# Designing a minibinder for a Streptomyces CopG family regulator

The target is a CopG family transcriptional regulator from Streptomyces.

Target sequence: MPEHSTDTPASGTTTEPQVTRLSVNINEDTAAKLRWYKEHKGISITETVRRAVALLELVERETADGNEVLLKSRDGKSVRQLWLV

Starting binder: SEAEELYEKFMEDKKGVSKNFNIDDFDIDADFDEDEDGNTLIITVTAIGGSISVEDAAKYISAAIYLLMFLMEDAEENGNEAALEFLRKFLS

All structures and binding changes here come from a model's predictions, not from measurements.

## The central helix and its surroundings

What does A64→S + M69→Q + N80→D do, given that binder A64 touches target A52, V53 and L56, M69 lies against target I26, N27 and T30, and N80 hydrogen-bonds to target K72's backbone?

Predicted affinity increases, and this mutant becomes the current lead. S64 and Q69 keep the old contacts, Q69 adds a hydrogen bond to target N27's backbone, and D80 forms a salt bridge with target R80. Either polar pairing may contribute.

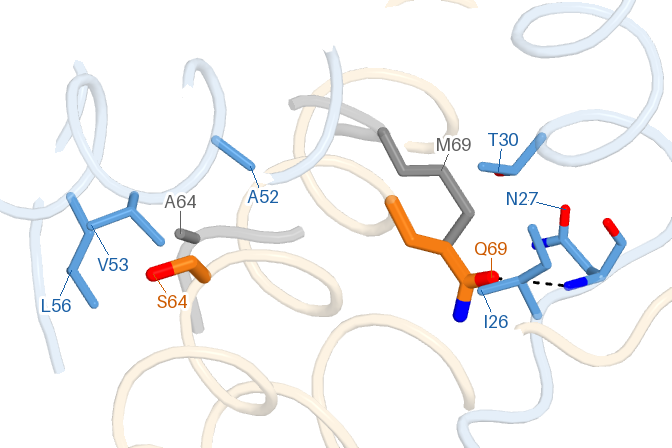
M69→Q and A64→S with target I26, N27, T30, A52, V53 and L56; old side chains are gray, new ones orange and target residues blue. Each close-up shows one of several predicted models, with close polar atoms joined by dashes; the description keeps to bonds found in a majority of the models.

Binder Y60 hydrogen-bonds to target E60, L67 touches target L55 and L56, E76 pairs with target K33, and R88 rests on target Y37. How does Y60→F + L67→W + E76→W + R88→V fare?

It ranks worse than the current lead. W67 reaches target V59 and L84, but F60 lacks the hydrogen-bonding hydroxyl and W76 loses the salt bridge. The polar losses may outweigh the extra packing.

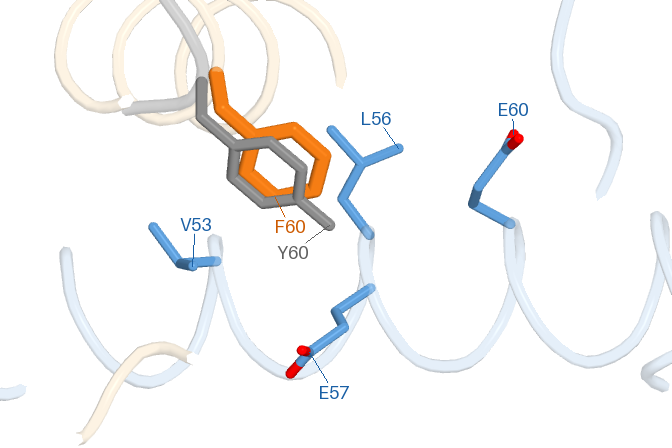
Y60→F with target V53, L56, E57 and E60.

What about A30→K + Y60→H + L67→M, which revisits two of those positions and replaces an alanine touching target I45 and T46?

Computed binding goes down. M67 adds target A52 and L84, but H60 only grazes the target helix and K30 loses a backbone hydrogen bond to target T46. Histidine may be too short to replace tyrosine here.

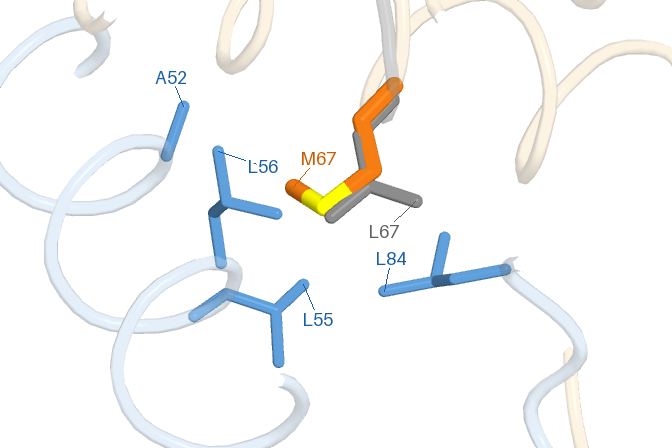
L67→M with target A52, L55, L56 and L84.

Binder L68 touches target A52, while Q69 bonds to target N27 and R88 meets target Y37. What follows from L68→I + Q69→F + R88→M?

The mutant is predicted to bind worse. I68 adds target L55 and F69 reaches target L34, but phenylalanine cannot supply glutamine's hydrogen bond, a plausible cost.

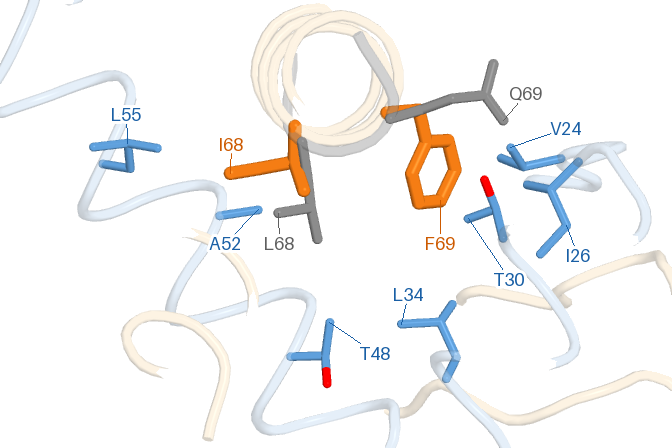
Q69→F and L68→I with target I26, T30, L34, A52 and L55.

Binder V54 contacts target Q18, V19 and T20, S64 and L67 share target L56, and A82 touches target S73. Where does V54→A + S64→A + L67→F + A82→D rank?

About level with the current lead, which stays. Both alanines keep their predecessors' partners, suggesting that small side chains suffice. F67 trades target L55 for V59 and L84, and D82 bonds to target R74's backbone.

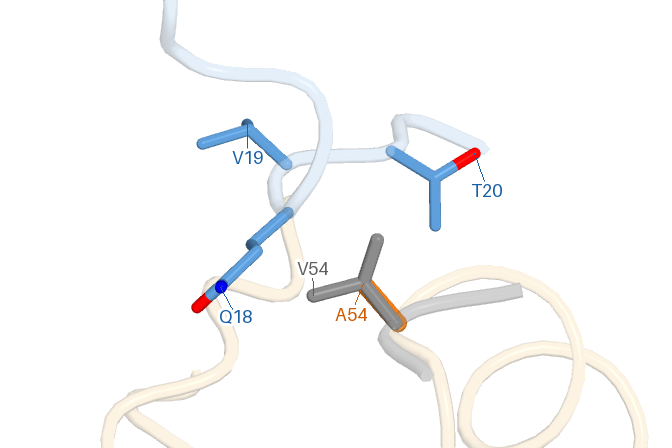
V54→A with target Q18, V19 and T20.

What happens with Y7→F + I23→E + Q69→I, where binder Y7 grazes target L84, I23 touches target V53, and Q69 bonds to target N27?

Predicted affinity decreases. F7 meets target L82, and E23 pairs with target R50 but sits near the like charge of target E57. That repulsion, or the hydrogen bond missing from I69, could be responsible.

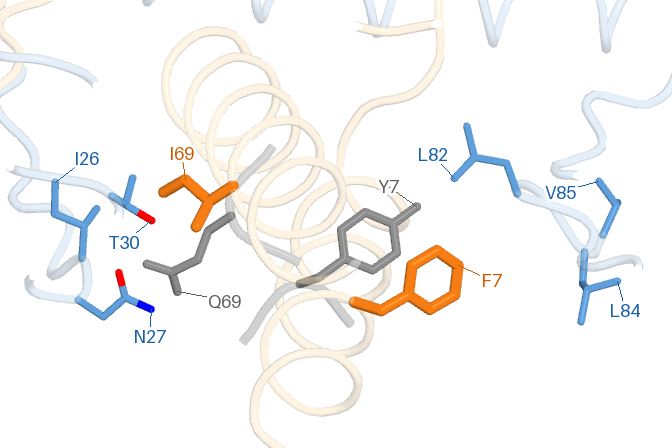
Q69→I and Y7→F with target I26, N27, T30, L82 and L84.

Binder Y7 lies near target L84, I65 touches target V24, L67 meets target L55 and L56, and D74 pairs with target R80. What is the effect of Y7→F + I65→L + L67→F + D74→M?

It is predicted to be neutral and is not kept. L65 adds target V49 and F67 reaches target V59 and L84, while F7 and M74 make no lasting contact. Gains and losses may cancel.

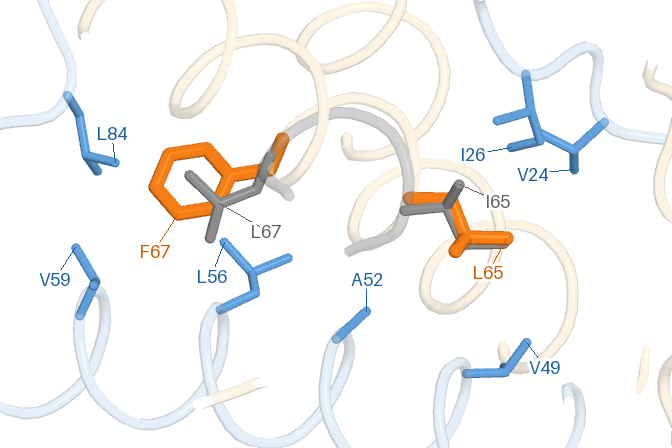
L67→F and I65→L with target V24, V49, L56, V59 and L84.

## The paired strands and flanking contacts

Binder A47 shares a backbone hydrogen bond with target Q18, D80 pairs with target R80, and A82 touches target S73. How does A47→S + D80→Y + A82→Q compare?

Computed binding hardly moves, so the current lead stands. S47 keeps the backbone bond, Q82 loses contact, and Y80 spreads over target L71, K72, S73 and R80. The D80 salt bridge appears replaceable.

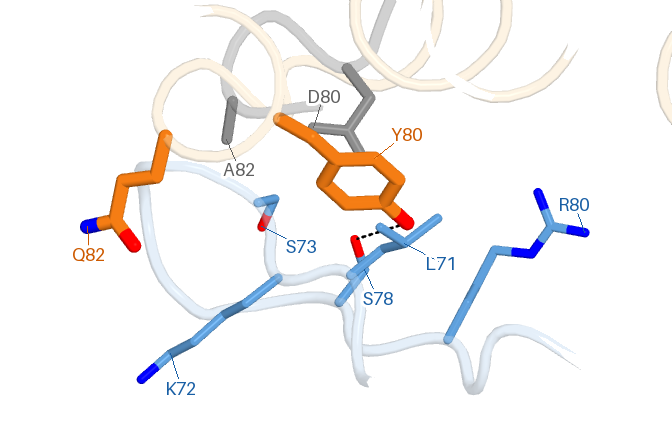
D80→Y and A82→Q with target L71, K72, S73, S78 and R80.

Binder K14 forms a salt bridge with target E60, I42 touches target R21 and S23, and A47 and V54 adjoin target Q18. What does K14→Y + I42→V + A47→K + V54→A bring?

This mutant ranks better and becomes the current lead. Y14 hydrogen-bonds to target E60 while covering target L56 and L84. V42 retains target R21, K47 leans on target Q18, and A54's backbone bonds to that glutamine. Tyrosine plausibly suits a nonpolar patch with an acidic edge, though its effect is not isolated.

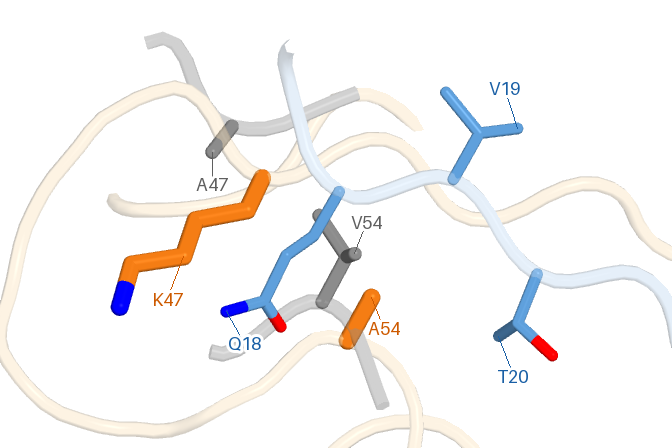
V54→A and A47→K with target Q18, V19 and T20.

Binder D24 and R88 now only brush target R50 and Y37, respectively, and I52 has no stable partner. Does D24→N + I52→T + R88→E matter?

It is predicted to be deleterious, although E88 gains a hydrogen bond to target Y37. Binder E77 and N78 lose their hold on target R74, but contacts at the substituted sites do not explain the decline.

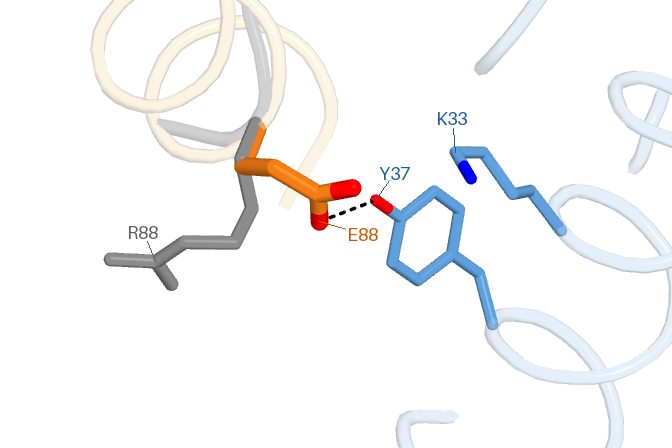
R88→E with target K33 and Y37.

Binder T40 bonds to target N25, V42 touches target R21, and S53 and A54 sit by target Q18. What results from T40→H + V42→E + S53→Y + A54→S?

Predicted affinity stays about the same, and the mutant is set aside. E42 and S54 hydrogen-bond to target S23 and T20, respectively, and Y53 rests on target Q18. H40's looser contact may offset these additions.

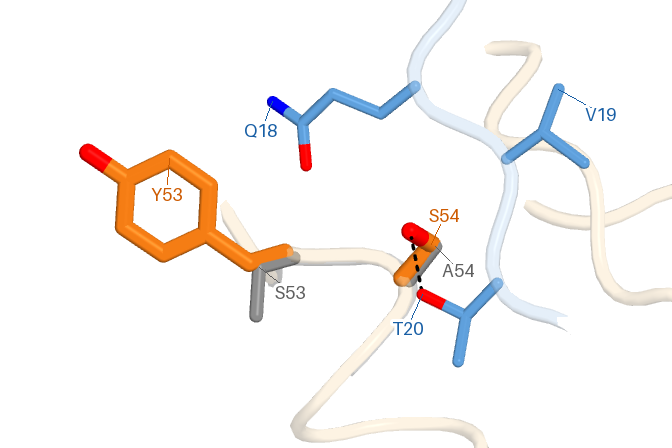
A54→S and S53→Y with target Q18, V19 and T20.

How does S62→A + A82→E + R88→E perform, when binder S62 skims target L22 and V24, A82 lacks a steady contact, and R88 brushes target Y37?

Computed binding drops. A62 and E82 remain largely unengaged, and E88 lies against target Y37. Binder F10 loses target L56 and L84, so the cause may be indirect.

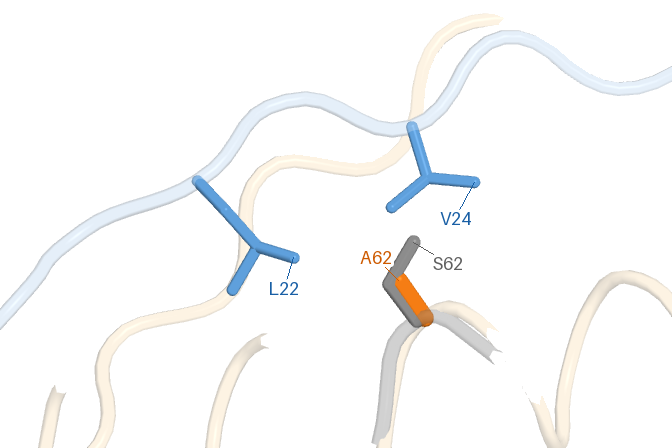
S62→A with target L22 and V24.

Binder L41 nestles against target I26 and I45, N78 holds target S73 and R74, and L6 grazes target N27. What comes of L6→I + L41→F + N78→V?

The mutant ranks far worse. F41 keeps its strand pairing and adds target L34, but I6 and V78 have no stable contacts, and binder F10 again disengages. Crowding by the ring, or losing N78's hydrogen bond to target R74, may contribute.

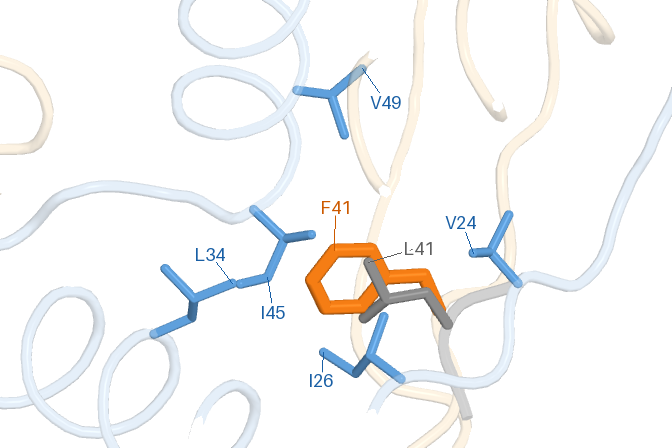
L41→F with target V24, I26, L34, I45 and V49.

## Along the target's helices

Binder S92 touches target Y37, while K59 and A82 have no steady partners. What changes with K59→R + A82→E + S92→Q?

The ranking is essentially unchanged, and the current lead remains. E82 pairs with target K72, and Q92's backbone bonds to target R51. Such peripheral bonds may gain little over contact with water.

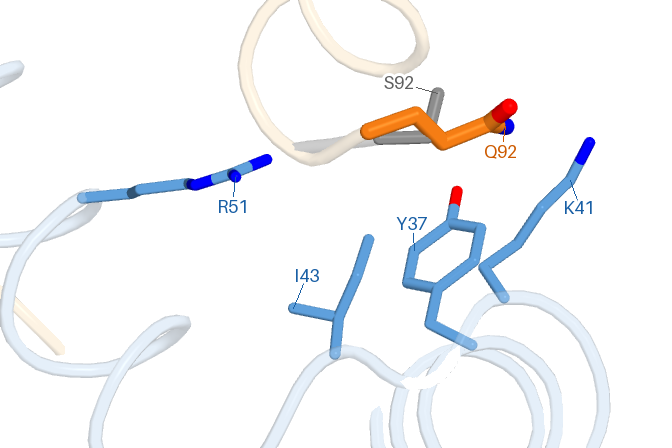
S92→Q with target Y37, K41, I43 and R51.

Binder D31 pairs with target K38, F32 sits among target I26, A31, L34, R35 and I45, and S92 meets target Y37. How does D31→Q + F32→E + S92→W turn out?

It is predicted to bind about equally well and is not adopted. Q31 loses the salt bridge, and E32 trades much of the packing for a bridge to target R35. W92 may compensate by reaching target K33, I43 and T48.

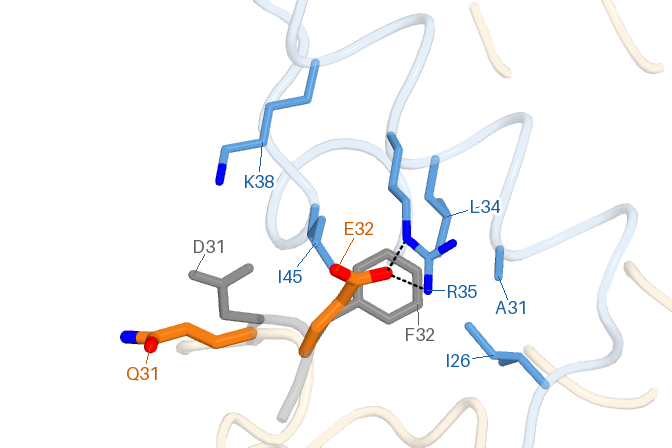
F32→E and D31→Q with target I26, A31, L34, R35, K38 and I45.

Binder S64 faces target A52, V53 and L56, L68 also touches target A52, and E76 pairs with target K33. What does S64→W + L68→K + E76→W do?

Predicted affinity decreases sharply, and the binder shifts position. W64 now meets target L56, E60 and L84, while K68 and W76 lose steady contact. This close, nonpolar surface probably accommodates added bulk or charge poorly.

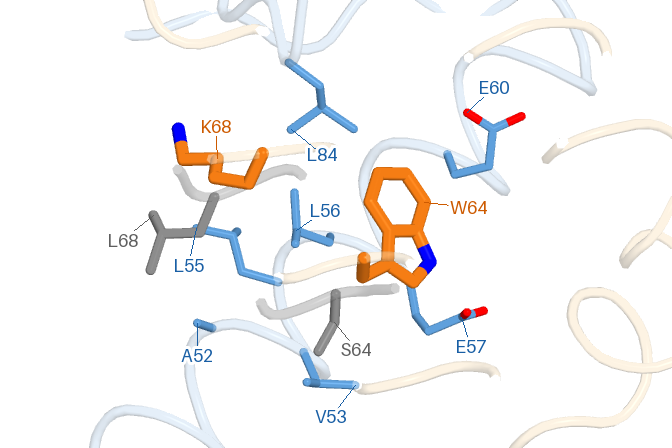
S64→W and L68→K with target A52, V53, L56, E60 and L84.

## The whole interface

The best design carries K14→Y + I42→V + A47→K + V54→A + A64→S + M69→Q + N80→D. It ranks far better than the start, with a confidently predicted interface.

Final binder: SEAEELYEKFMEDYKGVSKNFNIDDFDIDADFDEDEDGNTLVITVTKIGGSISAEDAAKYISASIYLLQFLMEDAEENGDEAALEFLRKFLS

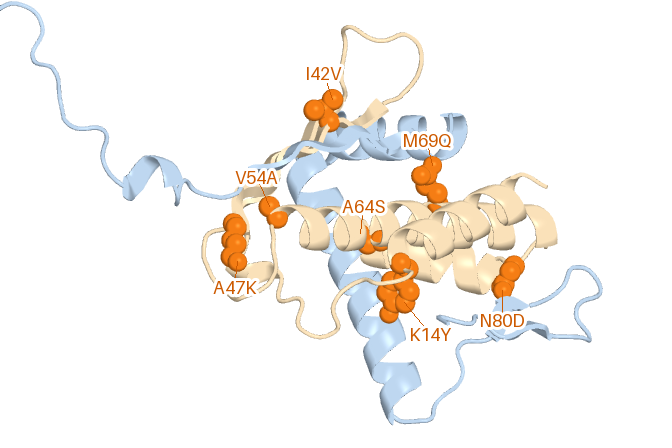
The final complex, with the target pale blue, the binder pale orange and side chains that differ from the start as orange spheres.

The predictions favor a binder whose residues 39 to 47 pair backbone to backbone with target Q18 to I26, beside a helix covering target A52, V53 and L56. That helix does well with small residues at 54 and 64, nonpolar ones at 65 and 67, and leucine at 68. At the edges of the nonpolar surface, the preferred side chains both pack and hydrogen-bond: binder Y14 and Y60 toward target E60, and binder Q69 toward target N27's backbone.

Because substitutions come in groups, individual lessons remain inferences. Every mutant replacing binder Y60, Q69 or R88 ranks worse, although R88's contacts do not show why. The largest predicted losses argue against combinations that put a bulky ring at binder position 41 or 64, place a charge at 68, or remove the polar contacts of binder E76 or N78.